The starting design is a 125-residue nanobody that sits on a largely hydrophobic patch of its target, using its framework as well as all three CDRs. The target is the phosphatidylglycerol/phosphatidylinositol transfer protein DDB_G0282179 isoform X2 from Vigna radiata var. radiata.

Target sequence: MEILSSKFFFFSTLCLLCAFTNAAEIRYCDENADYEVSVKGVEISPDPPVRGQPVTMSIDANTVDKLSNAKLVIGVVISGAYIPIETHDLCEVTSCPVSGGDFVITYSPVLFQIYPPARYTVQMKLLDGNNQLTCFEFDFTLALTWVV

Starting nanobody: QVQLVESGGGSVQAGGSLRLSCAASGKTFSIVINGWFRQAPGKEREGVAALFVPAGYTYYADSVKGRFTVSLDNAKNTVYLQMNSLKPEDTALYYCAALDPLSLRSPGNYTDLYWGQGTQVTVSA

Predicted structure:
Amino acid sequence: MEILSSKFFFFSTLCLLCAFTNAAEIRYCDENADYEVSVKGVEISPDPPVRGQPVTMSIDANTVDKLSNAKLVIGVVISGAYIPIETHDLCEVTSCPVSGGDFVITYSPVLFQIYPPARYTVQMKLLDGNNQLTCFEFDFTLALTWVV
Amino acid sequence: QVQLVESGGGSVQAGGSLRLSCAASGKTFSIVINGWFRQAPGKEREGVAALFVPAGYTYYADSVKGRFTVSLDNAKNTVYLQMNSLKPEDTALYYCAALDPLSLRSPGNYTDLYWGQGTQVTVSA
């Protein structure tokens, strides 16, 4: 009885430590900018991503003002070069209307099989006309074998 | 609509060279990412080389690094795979693929992924 309890407690502790690894660290494109939209974090699921299947990127954000007509602009930076990927109306990737306060952006691209193994930097901008509401980046890695 | 057409495959002895070509059929489009892939009988299709056009970034699988070179001729909208020092284990059906973000500004934008039908490379001992 006591030996089983000790082993069970030990395994439970180790499993708790293994459960906390899905959040990606973000950085703003300009750390000194006074962005109207702040980004608290990004969760990537599954982690690691699987080629040929969707990966979900959940962005926890906050806005001072209501957002109605903003666009989410997504690109990838590799070896210092920016590659534009997608543009979405914000209401395609979150519940609208976005009132002031917290909101979640959900973006679920399918990772194309032709992407080689690399560390990729995703850049996201939120634009309302000429107004850049936020610009941030985060990394993910495709380190697995390149089978398609 | 758009089709990629590979050419330049054939039979060669070990140590030889071949150059594969991948051309878009029927229209011109901007290639953002081009990849070369290969599949030997009974194996999964694997990545060989990639080119990211705006950056000029290239990536090679370890098995071909130093022997294969990918390049682009913008005027012909054609991607090449130069294969040197060929080995029998390079024997495979070679495919090119390309990603073209044709409509990034439109609602519901879709990035187009195109594949060729493949060209056979056979390397004899």

Numbering runs sequentially along each chain, with no antibody scheme applied. The binder's framework residues R45 and G47 form backbone hydrogen bonds with target V148 and W146, while binder F37 rests against both and against target I114. CDR2 covers target I78, I83 and P116, and CDR3 lies over target I85, F112, I114 and Y115. All structures and outcomes here are computed predictions, not laboratory measurements.

## Round 1: F52Y

F52Y adds a hydroxyl to a CDR2 ring that nestles among target I78, I83 and P116. With it in place, predicted binding is weaker than for the starting design, which remains the current lead. The tyrosine keeps only I83, probably because this nonpolar site accommodates a hydroxyl poorly.

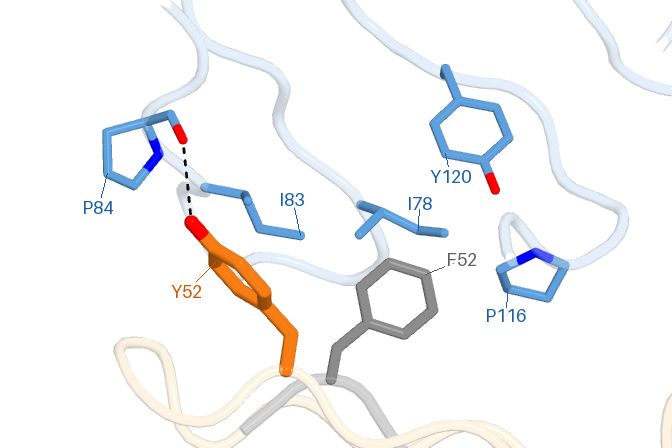
F52Y near target I78, I83 and P116, with the old side chain gray, the new one orange and target residues blue. In every panel, a dashed line is a polar contact in that particular model; the discussion ignores those that don't recur across predictions.

## Round 2: A55F

A55F enlarges a CDR2 alanine that just grazes target I78 and A81. Following the swap, the modelled complex shows impaired binding. The phenylalanine does settle against target A81, so the contacts alone do not explain the loss.

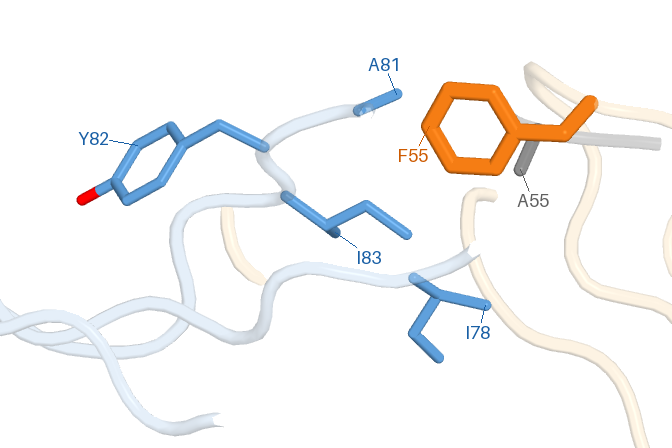
A55F beside target I78, A81, Y82 and I83.

## Round 3: L113S

Binder L113, in CDR3, lies against target F112 and I114, and L113S makes it small and polar. The predicted interaction is severely undermined. The variant cannot be placed reliably on the target, which suggests that the leucine is an important hydrophobic anchor.

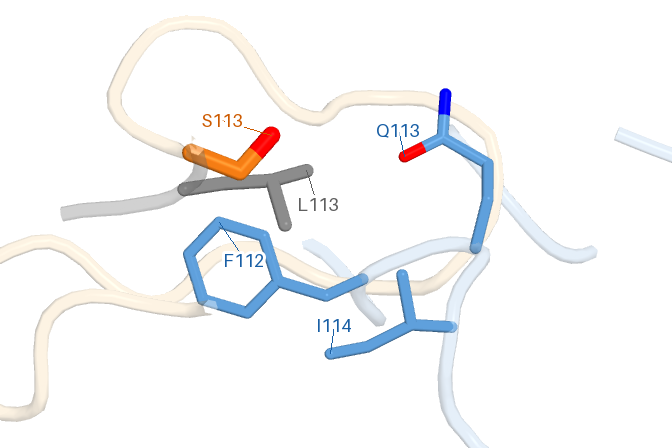
L113S laid onto the earlier design's pose, with target F112, Q113 and I114.

## Round 4: T111P

T111P puts a proline in CDR3 where threonine leans on target F112. One would expect this variant to bind about as tightly as the current lead. The proline only brushes target I85 and E86, but binder Y57 gains target S79 and binder Y110 gains target E86, perhaps in compensation. The swap is not kept.

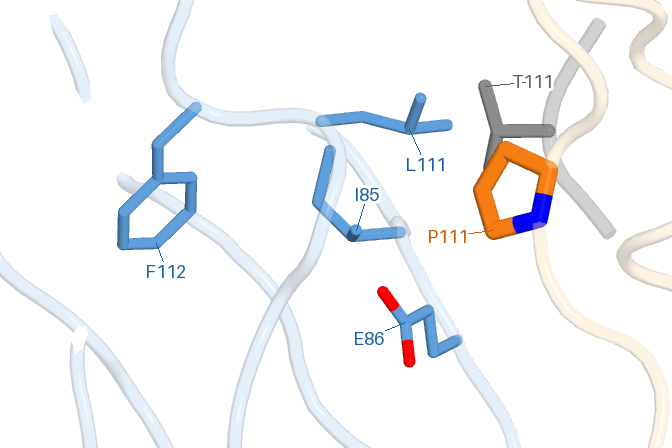
T111P with target I85, E86, L111 and F112.

## Round 5: F52M/L104I

F52M/L104I changes both the CDR2 ring on target I78, I83 and P116 and a CDR3 leucine on target I85. With both in place, computed binding is about the same, and the lead stands. Methionine retains the ring's partners and adds target Y120, so a flexible nonpolar chain seems acceptable here. Binder I104 makes no lasting contact, while binder Y110 picks up target E86, H88 and Y107.

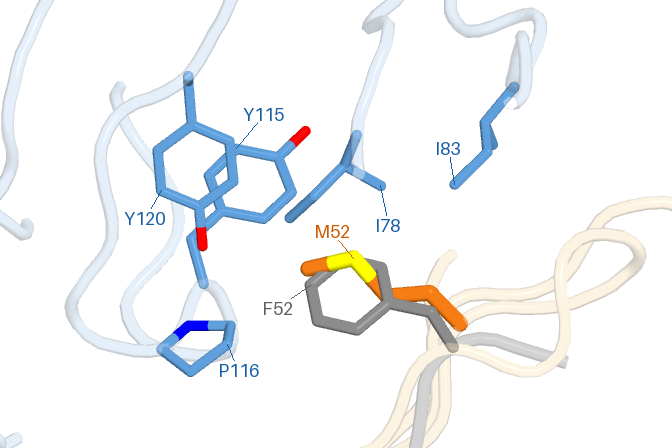
F52M among target I78, I83, P116 and Y120.

## Round 6: A50G/G108V

A50G/G108V removes a CDR2 methyl group that touches target P116 and W146, and enlarges a CDR3 glycine with no regular partner. Following these swaps, the complex shows poorer predicted binding. Binder G50 hardly reaches target W146, and binder V108 only skims target I85, E86 and T87. Either lost packing or a constrained CDR3 backbone could be responsible.

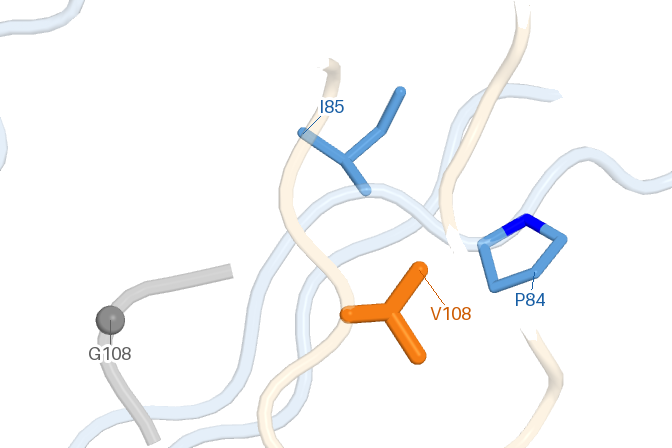
G108V near target P84 and I85, with the old binder laid onto the new pose.

## Round 7: L113F

L113F substitutes an aromatic ring for the binder leucine on target F112 and I114. The swap badly undermines the modelled interaction, and no dependable pose emerges. Since serine also fares poorly, the site probably selects for shape as well as hydrophobicity.

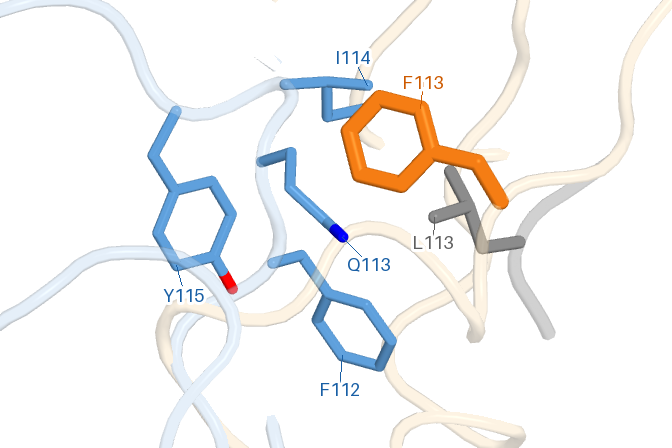
L113F laid onto the earlier design's pose, with target F112, I114 and Y115.

## Round 8: F52L/Y59I

F52L/Y59I makes two CDR2 aromatics aliphatic: F52 contacts target I78, I83 and P116, and Y59 covers target P116, P117 and W146. One would expect this variant to bind far more weakly than the current lead. Its placement is uncertain. Aromatic rings stack well on prolines, and losing both may strip that support, though neither swap is tested alone.

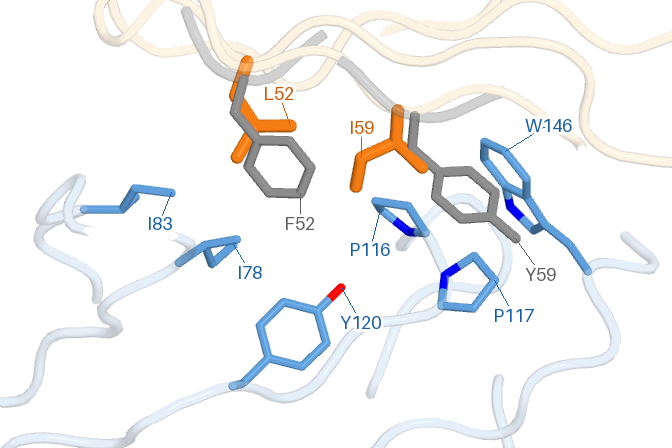
F52L/Y59I with target I78, I83, P116, P117 and W146.

## Round 9: F52R/L99H

F52R/L99H brings a charge to the CDR2 position facing target I78, I83 and P116, and a polar ring to the CDR3 position on target F112 and Y115. With the pair in place, predicted binding is much weaker. There is no trustworthy pose to inspect, but burying polar groups against these hydrophobic surfaces is a plausible cost at either site.

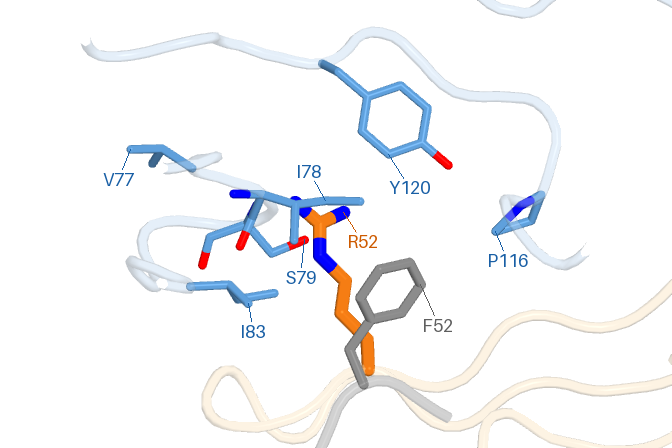
F52R laid onto the earlier design's pose, with target I78, I83, P116 and Y120.

## Round 10: S106T

S106T adds a methyl group to a CDR3 serine that has no consistent target contact. Following the swap, the modelled complex shows essentially unchanged binding. Threonine likewise stays clear of the target, which probably explains the indifference, although binder Y110 gains target E86. The lead keeps its serine.

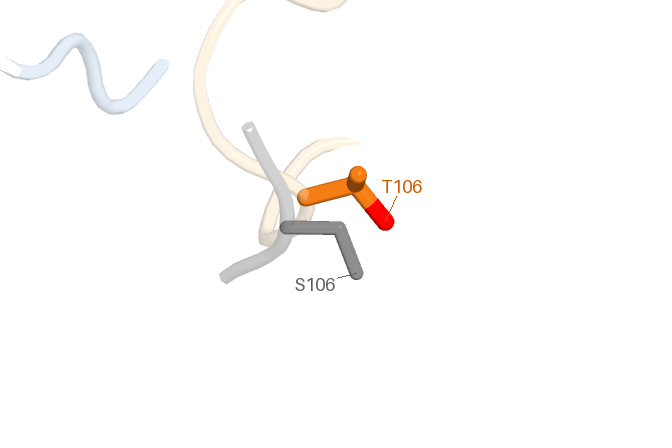
S106T, with no target residue close enough to be drawn.

## Round 11: D112K

D112K reverses the charge of a CDR3 residue with no regular target partner. The predicted interaction is reinforced, and this variant becomes the current lead. The lysine only grazes target F112, while binder I33 gains target I83. No salt bridge to the target appears, so the benefit may be indirect, through loop conformation or overall charge.

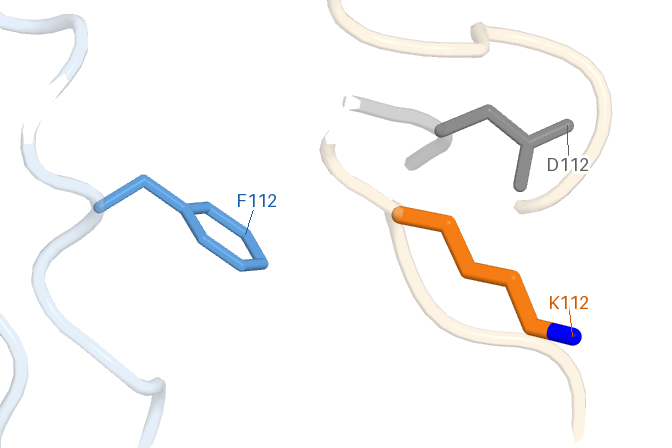
D112K beside target F112.

## Round 12: G35M/A97F

On the D112K background, G35M/A97F enlarges two small residues, in CDR1 and CDR3, that each lightly touch target I114. One would expect the variant to bind much more weakly than the current lead. It finds no convincing pose. Two bulky groups aimed at one spot may crowd each other, or methionine alone may not fit.

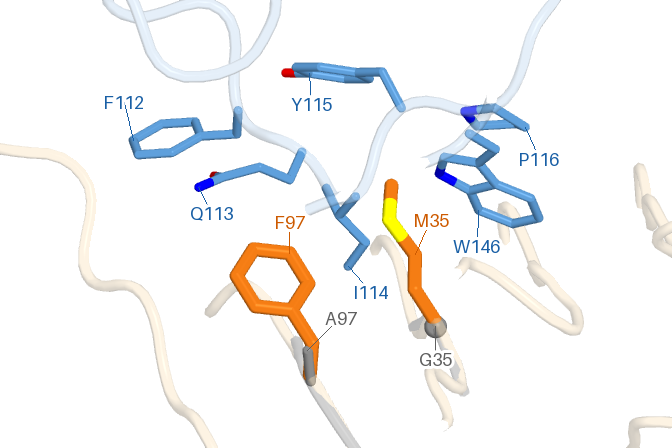
G35M/A97F laid onto the earlier design's pose, with target I114, Y115 and W146.

## Round 13: A97Y/L104R

A97Y/L104R changes two CDR3 residues, the alanine at the edge of target I114 and a leucine that now rests on target P84. With both in place, predicted binding is stronger, and they join D112K in the current lead.

Binder Y97 packs against target I114, while R104 has no stable partner. Elsewhere, binder E44 forms a salt bridge with target R51, binder P101 meets target I85, and binder N109 makes a backbone hydrogen bond with target T87. Binder I33 gives up target I83 and I114, and binder A50 loses target P116. The tyrosine plausibly fills spare room as the interface resettles, but the credit cannot be divided between the swaps.

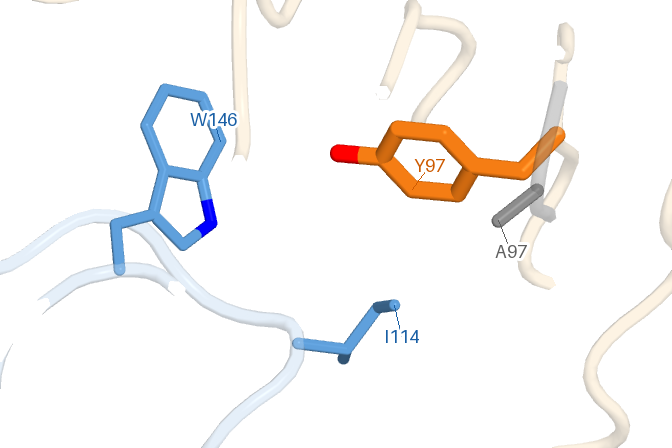
A97Y with target I114 and W146.

## Round 14: L113M

Binder L113 now sits between target L111 and I114, and L113M gives it a longer, unbranched chain. Following the swap, the complex shows impaired binding in the prediction. Methionine holds I114 but loses L111, again suggesting that leucine's branched shape suits this site.

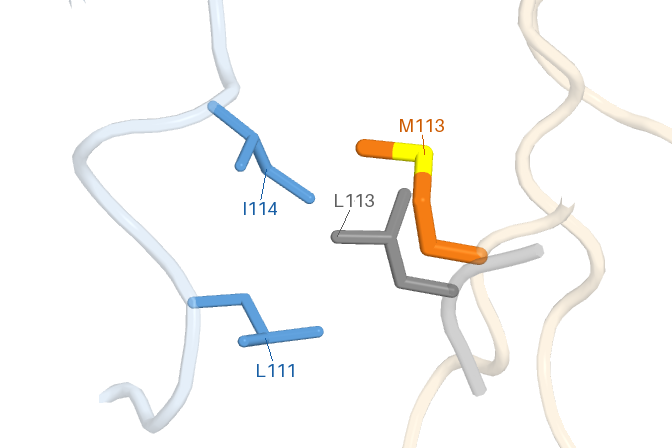
L113M with target L111 and I114.

## Round 15: Y57F

Y57F removes the hydroxyl from a CDR2 tyrosine lying on target I78. The computed interaction is essentially undisturbed, and the lead stays as it is. Phenylalanine makes the same contact, so the ring probably does the work.

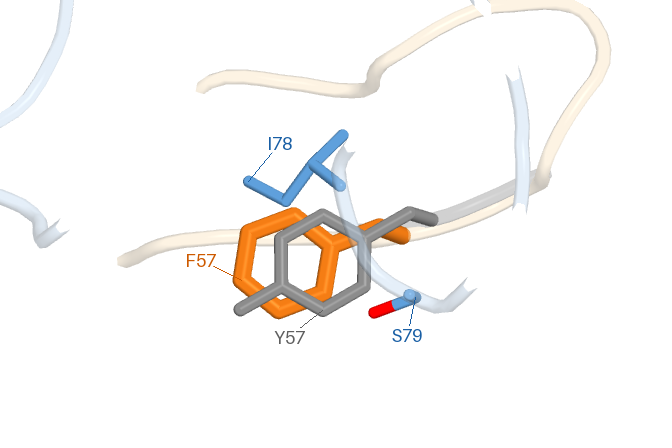
Y57F beside target I78 and S79.

## Round 16: P101S/Y110S

P101S/Y110S puts two serines in CDR3. The proline rests on target P84 and I85, while the tyrosine lies against target H88 and hydrogen bonds to it and to target E92. One would expect the variant to bind about as tightly as the current lead, and it is not adopted. Binder S101 hydrogen bonds to the target I85 backbone as binder T111 loses its own bond there, and S110 only brushes target H88. The contacts do not explain why losing the tyrosine costs so little.

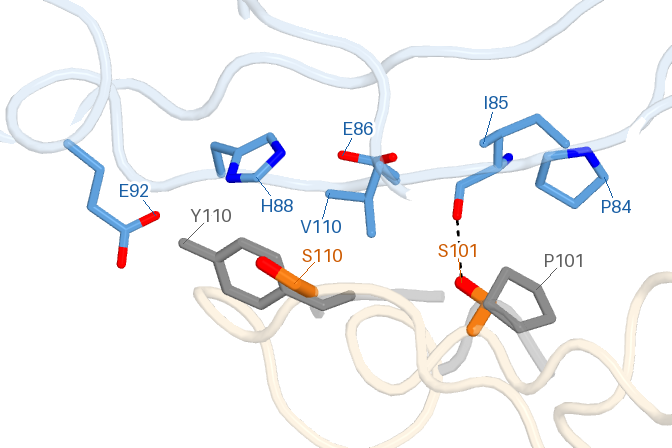
P101S/Y110S with target P84, I85, H88 and E92.

## Round 17: F52D

F52D places a short acidic side chain where the CDR2 ring now contacts target I78 and P116. With it in place, modelled binding is far weaker than for the current lead. No reliable pose is found. Lost packing and the cost of burying a carboxylate are the likely causes.

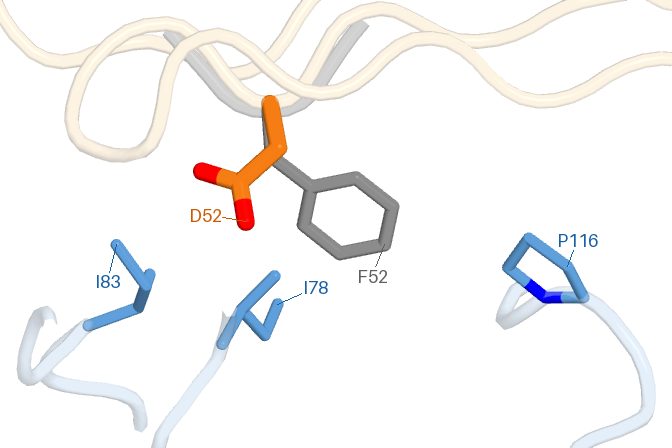
F52D laid onto the earlier design's pose, with target I78, I83 and P116.

## Round 18: P54A

P54A trims a CDR2 proline that touches target I83. Following the swap, predicted binding is about unchanged, and the lead keeps its proline. The alanine makes no persistent contact and binder P101 loses target P84, but binder A50 regains target P116 and binder F52 reaches target Y120, which may even things out.

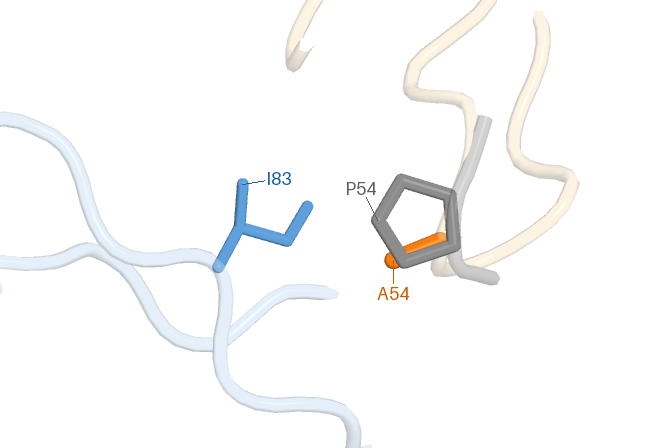
P54A beside target I83.

## What the target wants

The best design carries A97Y/L104R/D112K. It is predicted to bind far better than the starting nanobody, although confidence in its modelled interface is only moderate.

Final nanobody: QVQLVESGGGSVQAGGSLRLSCAASGKTFSIVINGWFRQAPGKEREGVAALFVPAGYTYYADSVKGRFTVSLDNAKNTVYLQMNSLKPEDTALYYCYALDPLSRRSPGNYTKLYWGQGTQVTVSA

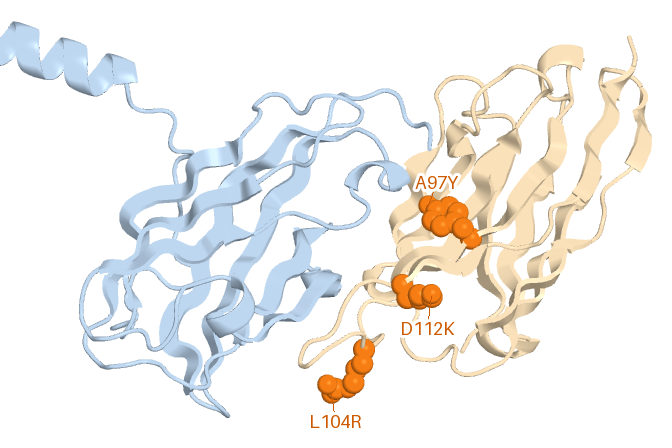
The whole final complex, with the target pale blue, the binder pale orange and the A97Y/L104R/D112K side chains as orange spheres.

The predictions favor a well-fitted hydrophobic surface around target I114, P116 and W146. Binder F37, Y97 and L113 surround target I114, and leucine is preferred at 113 over serine, phenylalanine and methionine. Binder position 52, facing target I78 and P116, favors a sizeable nonpolar side chain: phenylalanine, or methionine in the one pairing tried. Binder A50, Y59 and L99 look worth keeping, though the evidence comes only from paired swaps.

Around this core, the modelled interface uses backbone hydrogen bonds from the framework to target W146 and V148, CDR3 hydrogen bonds to target I85 and T87, and a salt bridge from binder E44 to target R51. On the binder, the predictions prefer lysine to aspartate at 112, favor Y97 and R104 as a pair, and tolerate the swaps tried at 54, 57, 101, 106, 110 and 111. They disfavor a hydroxyl or charge at 52, a bulky ring at 55, and enlarging 35 and 97 together.